# Mutating a minibinder against a DJ-1/PfpI domain-containing protein from Actinomycetes

Target sequence: MSLTGRTIAVLAGEGYQELELWYPVLRAREAGADVAVVTSAPSGVDSHLGYPLIPVGQDTEPSRFDAVVVAGTVTGVPALSDAQTALLRAAEADAKPIYTIGTAGEIAAAGARRFASADALPELMRALVSDLSQ

Starting binder sequence: GRSFDDVDELVARILSILEKAVRDNGASKKRISEAANRAVESSEVDERVKDPFRIAVEIFVSIYDELGGKVSKNFLKNLVEFILNSEILNR

Structure prediction before any mutation:
């Protein structure tokens, strides 16, 4: 199944779990999607291992995304920025799929599909591909 | 130590292993993981430099397994961009 023509937002906060971010990014791109990584700080965030992620020139207008994935952290519930929260609320309002992984599962998001850990990333992505192919 | 030549050598070793897996289509997840992890752990790069490679191998093996061994050559390109853009090579 293909995500060609689809656009996915992946939200990352300070201390993001490396696999919970990069698995969805790489897997969605392999399926043909355009992927935007939206960080809680405009200047970028560090992973839980201390590796910086610096966002570059991506259009983050909420209406452009077909789905939202929220990566967790190793220290607790991700602290979402106002911009990230707006993306999440727009997805709710438009009944677009929302997926949370790890500690992101504690974020209040109506209709979100929650996945407990990195071990569930293949299941998350299969669900995302299936949901967007219908 | 850690030098860009040592890192480039490790990238080349990992790519050789992963390219073979892509060409063979359906190669054993276990054999890919063992070969790639051996290359990472036997490398002379600094221990801290190994983390991005361990993560990249884990992601490759997991997505490769999810897709039944049917990943594109573009997937390898994206994975290499992850490793090369990793904090170690960019910091």
């Amino acid at each position: 199944m293909s995500l060609t023509g689809r656009t996915i937002a992946v939200l990352a906060g300070e201390g993001y779990q490396e696999l919970e971010l990069w698995y969805p990014v790489l897997r969605a791109r392999e399926a043909g999607a355009d992927v935007a990584v939206v960080t809680s700080a405009p200047s970028g965030v560090d992973s839980h291992l201390g590796y910086p992620l610096i966002p570059v020139g991506q259009d983050t207008e909420p209406s452009r995304f077909d789905a939202v994935v929220v990566a967790g952290t190793v220290t607790g519930v991700p602290a979402l920025s106002d911009a990230q929260t707006a993306l999440l609320r727009a997805a709710e309002a438009d009944a677009k799929p929302i997926y949370t992984i790890g500690t992101a599962g504690e974020i209040a998001a109506a209709g979100a599909r929650r996945f407990a850990s990195a071990d569930a990333l293949p299941e998350l992505m299969r669900a995302l591909v299936s949901d967007l192919s219908q | 130590g850690r030098s860009f030549d040592d890192v480039d050598e490790l990238v080349a070793r990992i790519l050789s292993i992963l390219e073979k897996a892509v060409r063979d289509n359906g190669a054993s997840k276990k054999r890919i993981s063992e070969a790639a992890n051996r290359a990472v752990e036997s490398s002379e790069v600094d221990e801290r430099v190994k983390d991005p490679f361990r993560i990249a191998v884990e992601i490759f093996v997991s997505i490769y397994d999810e897709l039944g061994g049917k990943v594109s050559k573009n997937f390898l390109k994206n994975l290499v961009e992850f490793i090369l853009n990793s904090e170690i090579l960019n910091r």

Every structure here was computed, and every binding outcome was inferred from those models rather than measured.

## N78→D and S86→E

Together, these mutations in binder helix 4 were predicted to improve binding. N78 had only grazed target L26 and R29, whereas the negatively charged D78 formed a salt bridge with R29. S86 had made no steady contact, but the longer E86 hydrogen-bonded to target W22 and packed against Y51, despite lying near the like-charged E18. Binder L89 and N90 also gained contacts with target P52 and Y51, respectively. Either mutation may have contributed, and the pair was carried forward in the template, the best design so far.

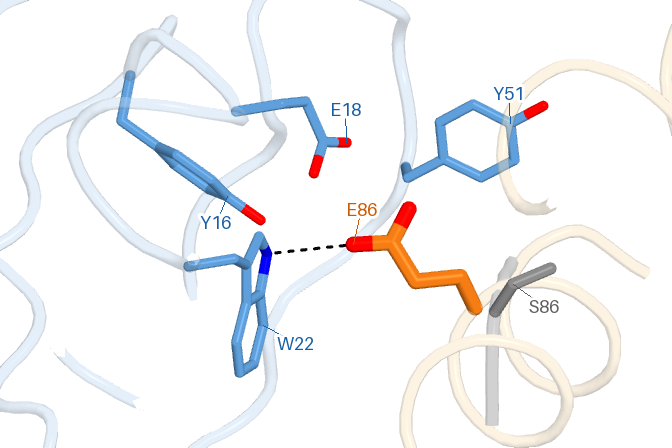
S86→E is shown with the old side chain in gray, the new one in orange, and target Y16, E18, W22 and Y51 in blue. Only one of the repeated predictions is pictured each time, with dashes for its possible hydrogen bonds; only those that persist from model to model count as bonds in the text.

## G1→S and R48→K

Predicted binding was essentially unchanged. Binder position 1, in a loop, made no steady target contact as either residue. Position 48, in helix 3, hydrogen-bonded to target Y51 through the backbone, a bond that lysine preserved. The template stayed as it was.

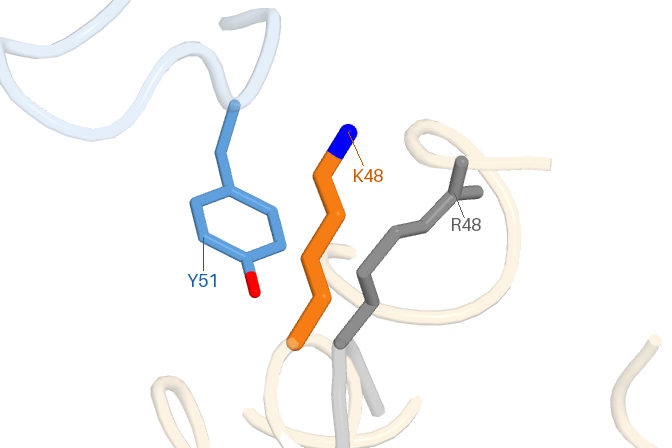
R48→K is shown beside target Y51.

## E66→R and E86→R

This double charge reversal was predicted to impair binding severely, and the mutant had no reliable pose. In the template, E66 of helix 3 formed a salt bridge with target R27, hydrogen-bonded to Y23, and packed against R27 and P122. An arginine there would probably repel R27. Binder R86 might have suited the acidic target E18, but any benefit was hidden in the paired result.

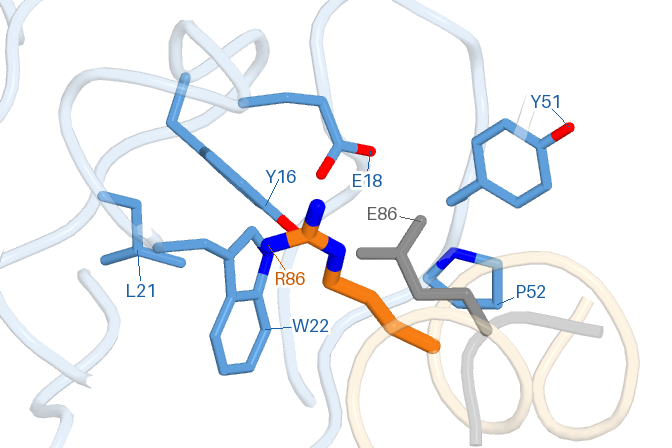
E86→R is shown near target E18, W22 and Y51, with the mutant laid onto the template's pose.

## P52→V and E66→Q

Predicted binding fell sharply, and the binder could not be placed with confidence. Binder P52 had rested against the ring of target Y51. Glutamine resembles the glutamate at binder position 66 in size but lacks the charge for a salt bridge with target R27. Losing either the proline's fit or that charge could have been responsible.

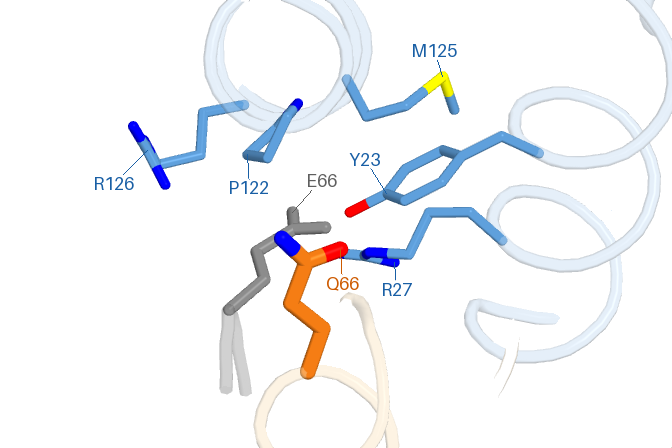
E66→Q is shown near target Y23, R27, P122 and R126, with the mutant laid onto the template's pose.

## E58→D and L79→M

The pair was predicted to impair binding. Binder E58 had packed against target L19, which the shorter aspartate hardly reached. In helix 4, M79 packed against target L26 where leucine had only brushed it, but binder E86 lost its packing against Y51. The gain at L26 apparently did not offset these losses, and the template was retained.

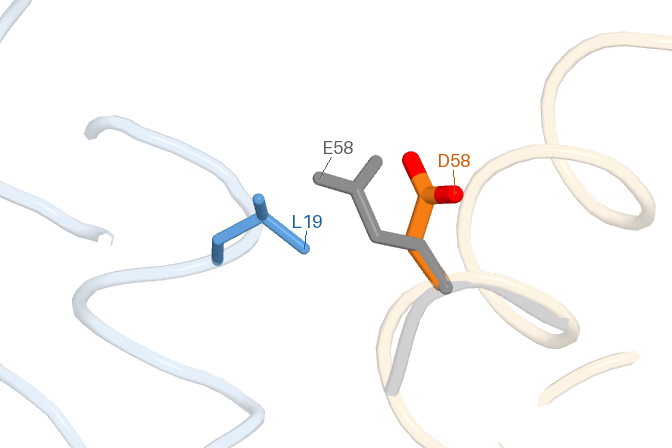
E58→D is shown beside target L19.

## F75→Y and N90→R

These helix 4 mutations greatly reduced predicted binding. The pose shifted: F75 had packed against target E30, but Y75 lay against E18 and Y51 and hydrogen-bonded to both. R90 lost the contact that asparagine had made with target Y51. Binder D51 also left target Y51, and binder L67 left R27. The new hydrogen bonds thus came at the expense of established contacts.

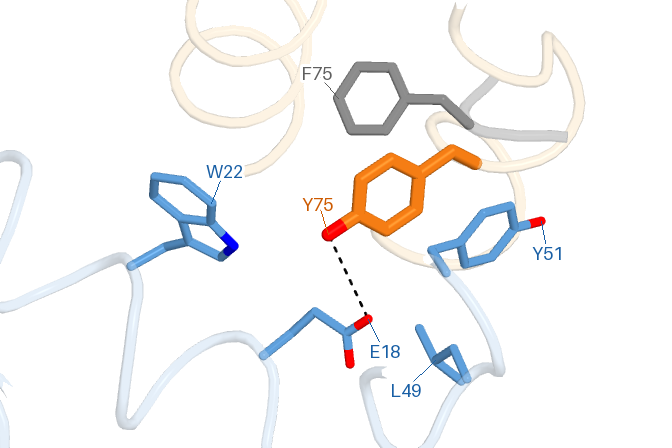
F75→Y is shown near target E18, W22, L49 and Y51, with the old binder laid onto the new pose.

## D51→E and S62→N

With these two helix 3 mutations, predicted binding was reduced. Binder E51 kept the aspartate's packing against target Y51 and also reached L49, while binder I55 lost its own contact with L49. N62 packed against target Y23, as serine had. So small an exchange of contacts did not clearly explain the decline.

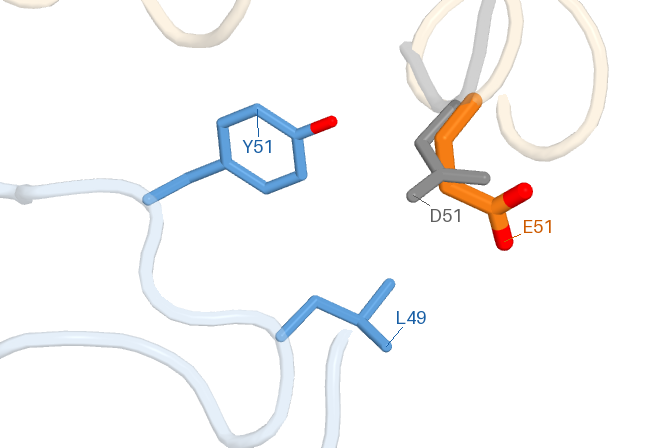
D51→E is shown beside target L49 and Y51.

## E58→D and E66→A

Predicted binding was strongly reduced, and no dependable pose emerged. Alanine at binder position 66 could form neither the salt bridge with target R27 nor the hydrogen bond to Y23. E58→D, facing target L19, had appeared earlier in a mutant with a milder decline. That comparison pointed toward E66→A, although neither mutation was tested alone.

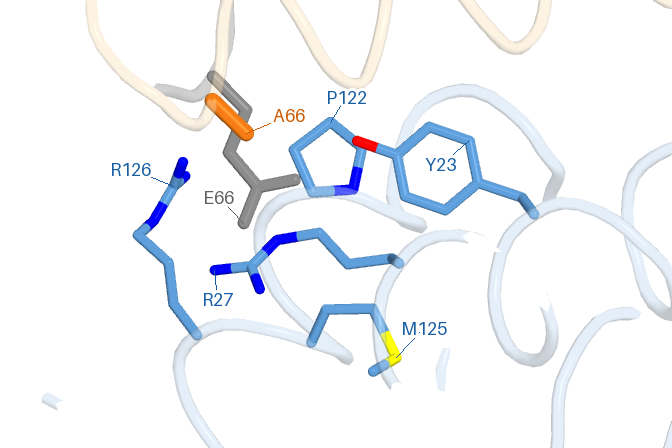
E66→A is shown near target Y23, R27, P122 and R126, with the mutant laid onto the template's pose.

## F82→M and E86→V

This mutant was predicted to bind far more weakly than the template. In helix 4, F82 had packed against target W22, and the flexible M82 touched V25 and L26 as well. V86 packed against target W22 and L53 but gave up the glutamate's hydrogen bond to W22 and its contact with Y51. Binder R48 and D51 also lost target Y51, and I59 lost L26. The added hydrophobic contacts seemed a poor trade for these interactions.

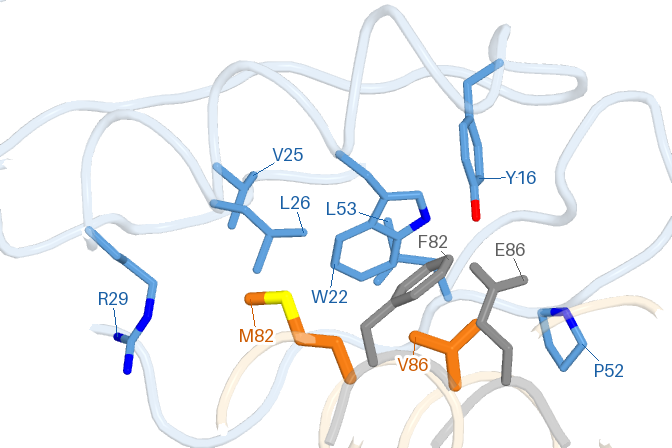
F82→M and E86→V are shown near target W22, V25, L26 and L53.

## R48→M and S62→Y

A large loss of binding was predicted, with no trustworthy pose. Methionine could in principle have kept the backbone hydrogen bond from binder position 48 to target Y51, though it removed a positive charge. The small binder S62 had sat against target Y23, so crowding by a bulky tyrosine was a plausible but unisolated cause.

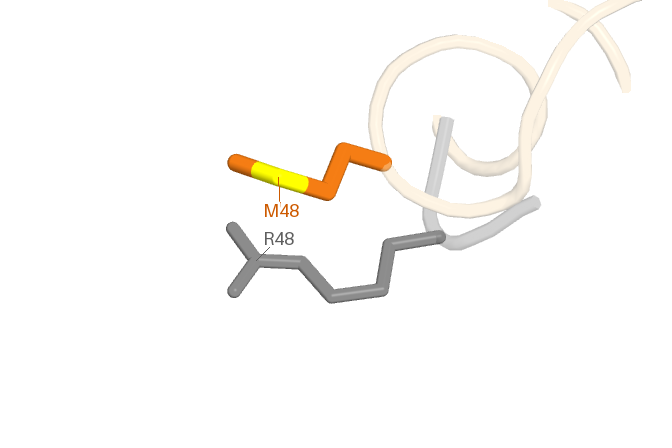
R48→M is shown with the mutant laid onto the template's pose and no target residue close enough to draw.

## D51→H and E66→S

The combination was predicted to impair binding greatly and left the pose uncertain. Histidine replaced the binder aspartate that had packed against target Y51. Serine at binder position 66 was short and neutral, and so could not supply a salt bridge to target R27. Every mutant lacking an acid at 66 had fared similarly, although each carried a second mutation.

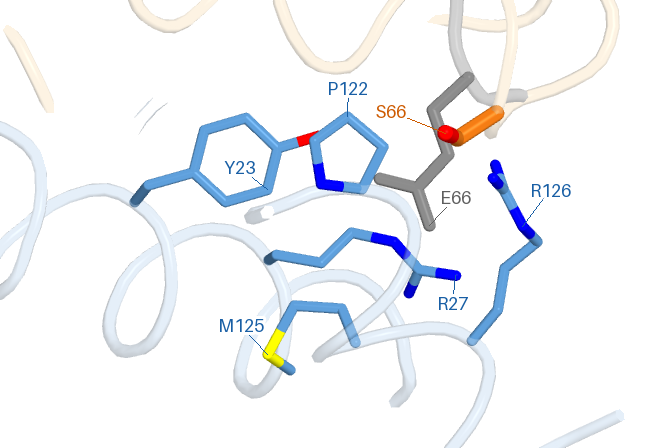
E66→S is shown near target Y23, R27, P122 and R126, with the mutant laid onto the template's pose.

## L67→R and D78→N

Predicted binding dropped steeply, and the model gave no credible placement. L67, in binder helix 3, had packed against target R27, so arginine would bring like charges together. D78→N removed the charge that paired with target R29. Because the starting binder had adopted a pose with N78, the reversion alone seemed an unlikely explanation.

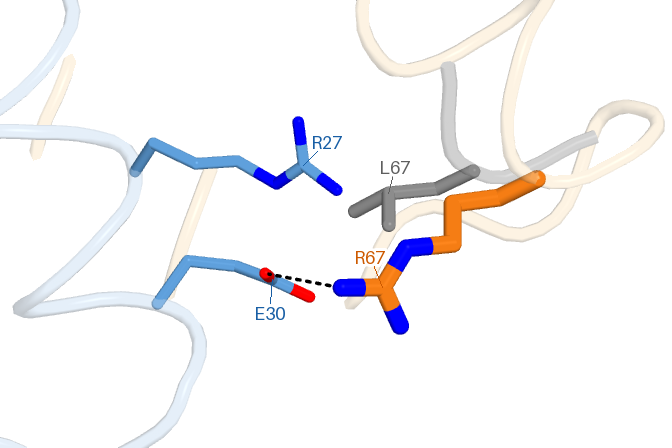
L67→R is shown near target R27 and E30.

## I55→H and L79→E

These mutations were predicted to weaken binding substantially, and no convincing pose was found. Binder I55 had packed against target E18 and L49, while binder L79 lay at the edge of target L26. Both hydrophobic side chains became polar ones, which may have disturbed the interface or the packing of the binder's own helices.

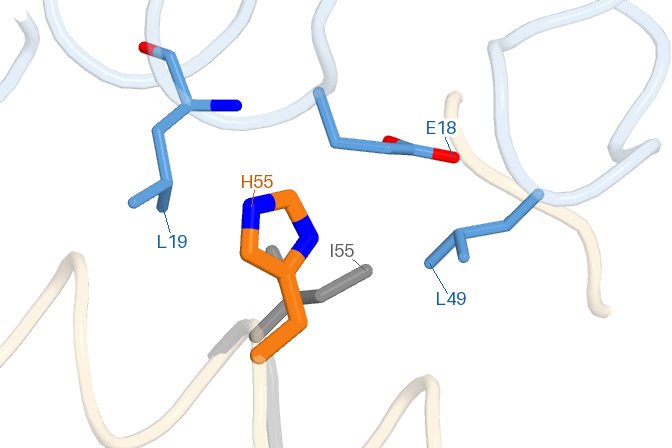
I55→H is shown near target E18, L19 and L49, with the mutant laid onto the template's pose.

## I63→A and E66→D

Shortening these two helix 3 side chains was predicted to improve binding. I63 had packed against target Y23, L26 and R27, whereas alanine touched only Y23. D66 lost the glutamate's hydrogen bond to Y23, but kept the R27 salt bridge and P122 contact and added a salt bridge with target R126. Binder I59 gained Y23 and binder L79 packed against L26, although I55 lost L49.

The smaller side chains may have let the helices settle more snugly while the acid engaged both arginines. Their separate contributions were unresolved, and both were kept in the new template.

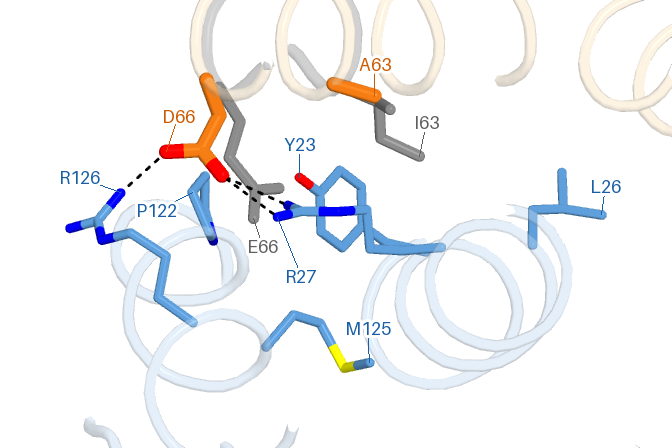
I63→A and E66→D are shown near target Y23, L26, R27, P122 and R126.

## P52→F and N74→K

Relative to the new template, predicted binding was greatly reduced. Binder F52 lost the proline's packing against target Y51, and position 74 made no steady contact before or after. The pose shifted, and binder R48 and D51 made new contacts with target Y51. However, the backbone hydrogen bonds from R48 to Y51 and from binder S72 to target E30 were broken.

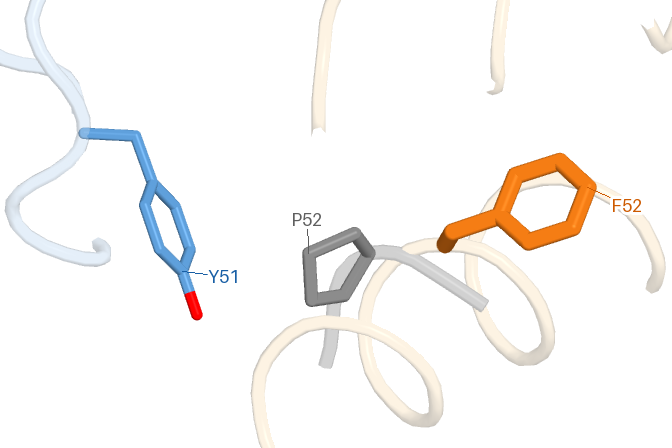
P52→F is shown beside target Y51.

## R48→K and V80→A

The mutant was predicted to bind about as well as the template, which was retained. Binder K48 again preserved the backbone hydrogen bond to target Y51. Position 80, in binder helix 4, made no steady target contact as valine or alanine, consistent with the neutral result.

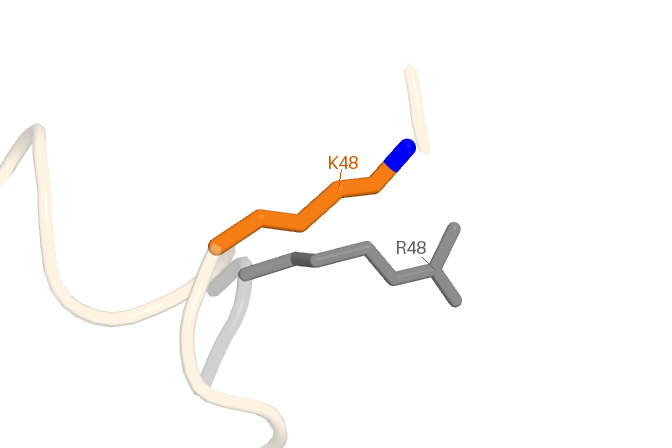
R48→K is shown with no target residue close enough to draw.

## P52→F and L89→F

Introducing two phenylalanines was predicted to impair binding severely. Binder P52 had packed against target Y51, and binder L89 against target P52, but neither replacement made a steady contact. Binder E86 moved from target Y51 to W22. As in the earlier F52 mutant, binder R48 exchanged its backbone hydrogen bond for packing against Y51, and binder D51 gained a hydrogen bond to it. The repeated rearrangement suggested that F52 fitted poorly.

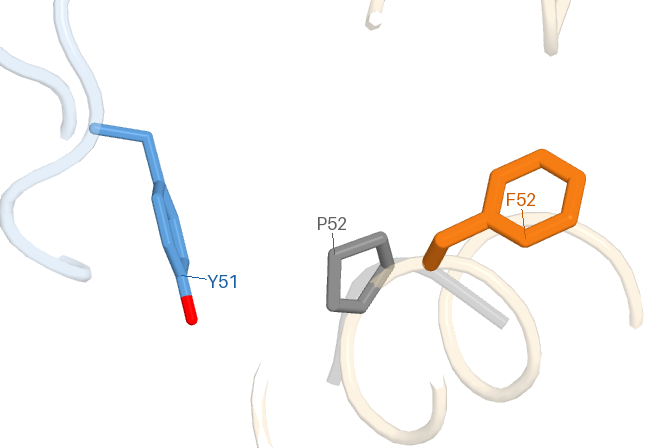
P52→F is shown next to target Y51.

## F75→L and L79→I

Predicted binding was much reduced, and the pose became unreliable. In the template, binder F75 packed against target L26 and E30, and binder L79 against L26. Both replacements were hydrophobic, but leucine lacks the flat ring and isoleucine branches closer to the backbone. Shape therefore appeared to matter along this part of helix 4.

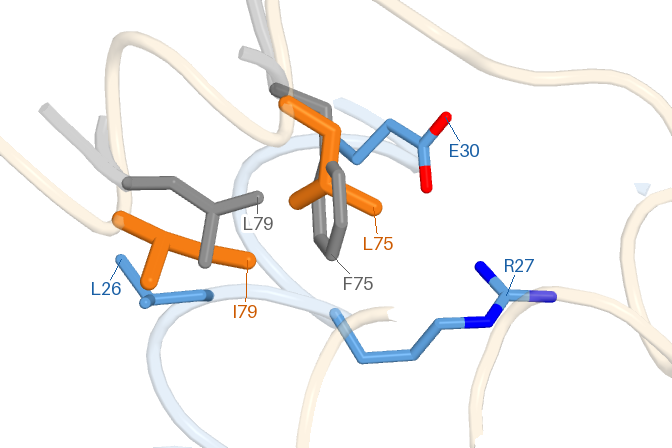
F75→L and L79→I are shown near target L26, R27 and E30.

## L67→W and E86→D

This pair was predicted to impair binding greatly. Binder W67 still packed against target R27, but the neighboring D66 lost its salt bridge to that arginine. The shorter D86 made no steady contact, giving up the glutamate's packing against target Y51. Binder S72 also lost its backbone hydrogen bond to E30, and L79 left L26. Excess bulk at 67, insufficient reach at 86, or both may have been responsible.

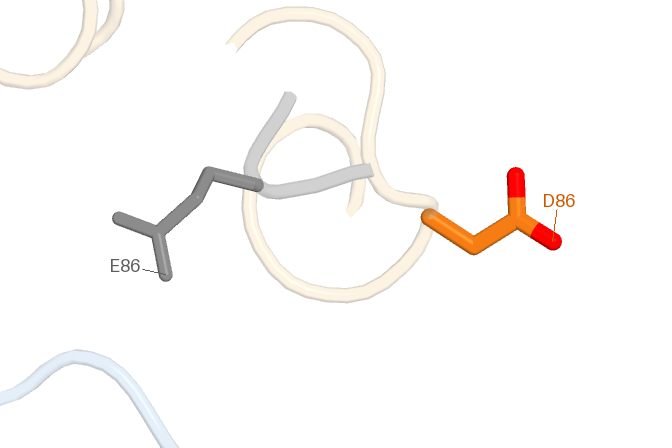
E86→D is shown with the old binder laid onto the new pose and no target residue close enough to draw.

## The final design and what the target favored

The best design carried I63→A, E66→D, N78→D and S86→E. Its interface was modelled with confidence, and its predicted binding was far better than that of the starting binder.

Final binder sequence: GRSFDDVDELVARILSILEKAVRDNGASKKRISEAANRAVESSEVDERVKDPFRIAVEIFVSAYDDLGGKVSKNFLKDLVEFILNEEILNR

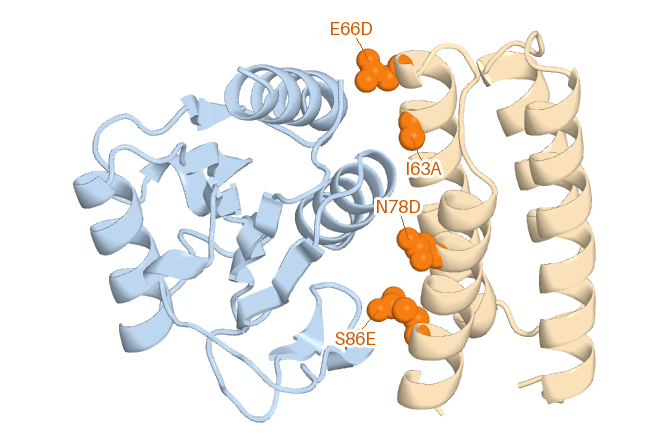
The whole final complex is shown with the target in pale blue, the binder in pale orange, and side chains that differ from the start as orange spheres.

Because all mutations came in pairs, preferences at single positions remained inferences. The predictions favored acids facing the target's arginines: binder D66 between R27 and R126, and D78 beside R29. They also favored hydrophobic packing from binder I59, F75, L79 and F82 across the target's L19, W22, Y23 and L26, with L67 against R27. Small residues at binder positions 62 and 63 suited the space beside target Y23.

Around target Y51, the favored arrangement combined a backbone hydrogen bond from binder position 48, as arginine or lysine, with packing from binder D51, P52, E86 and N90. Binder L89 rested on target P52, and S72 hydrogen-bonded to target E30. Glutamate offered useful reach at binder positions 58 and 86, and I55 packed against target E18.

The predictions argued against removing the negative charge at binder position 66, placing arginine or tryptophan at 67, adding bulky rings at 52 or 62, replacing F75, or making 55 and 79 polar. New contacts were generally not favored when they displaced those already holding the binder across this surface.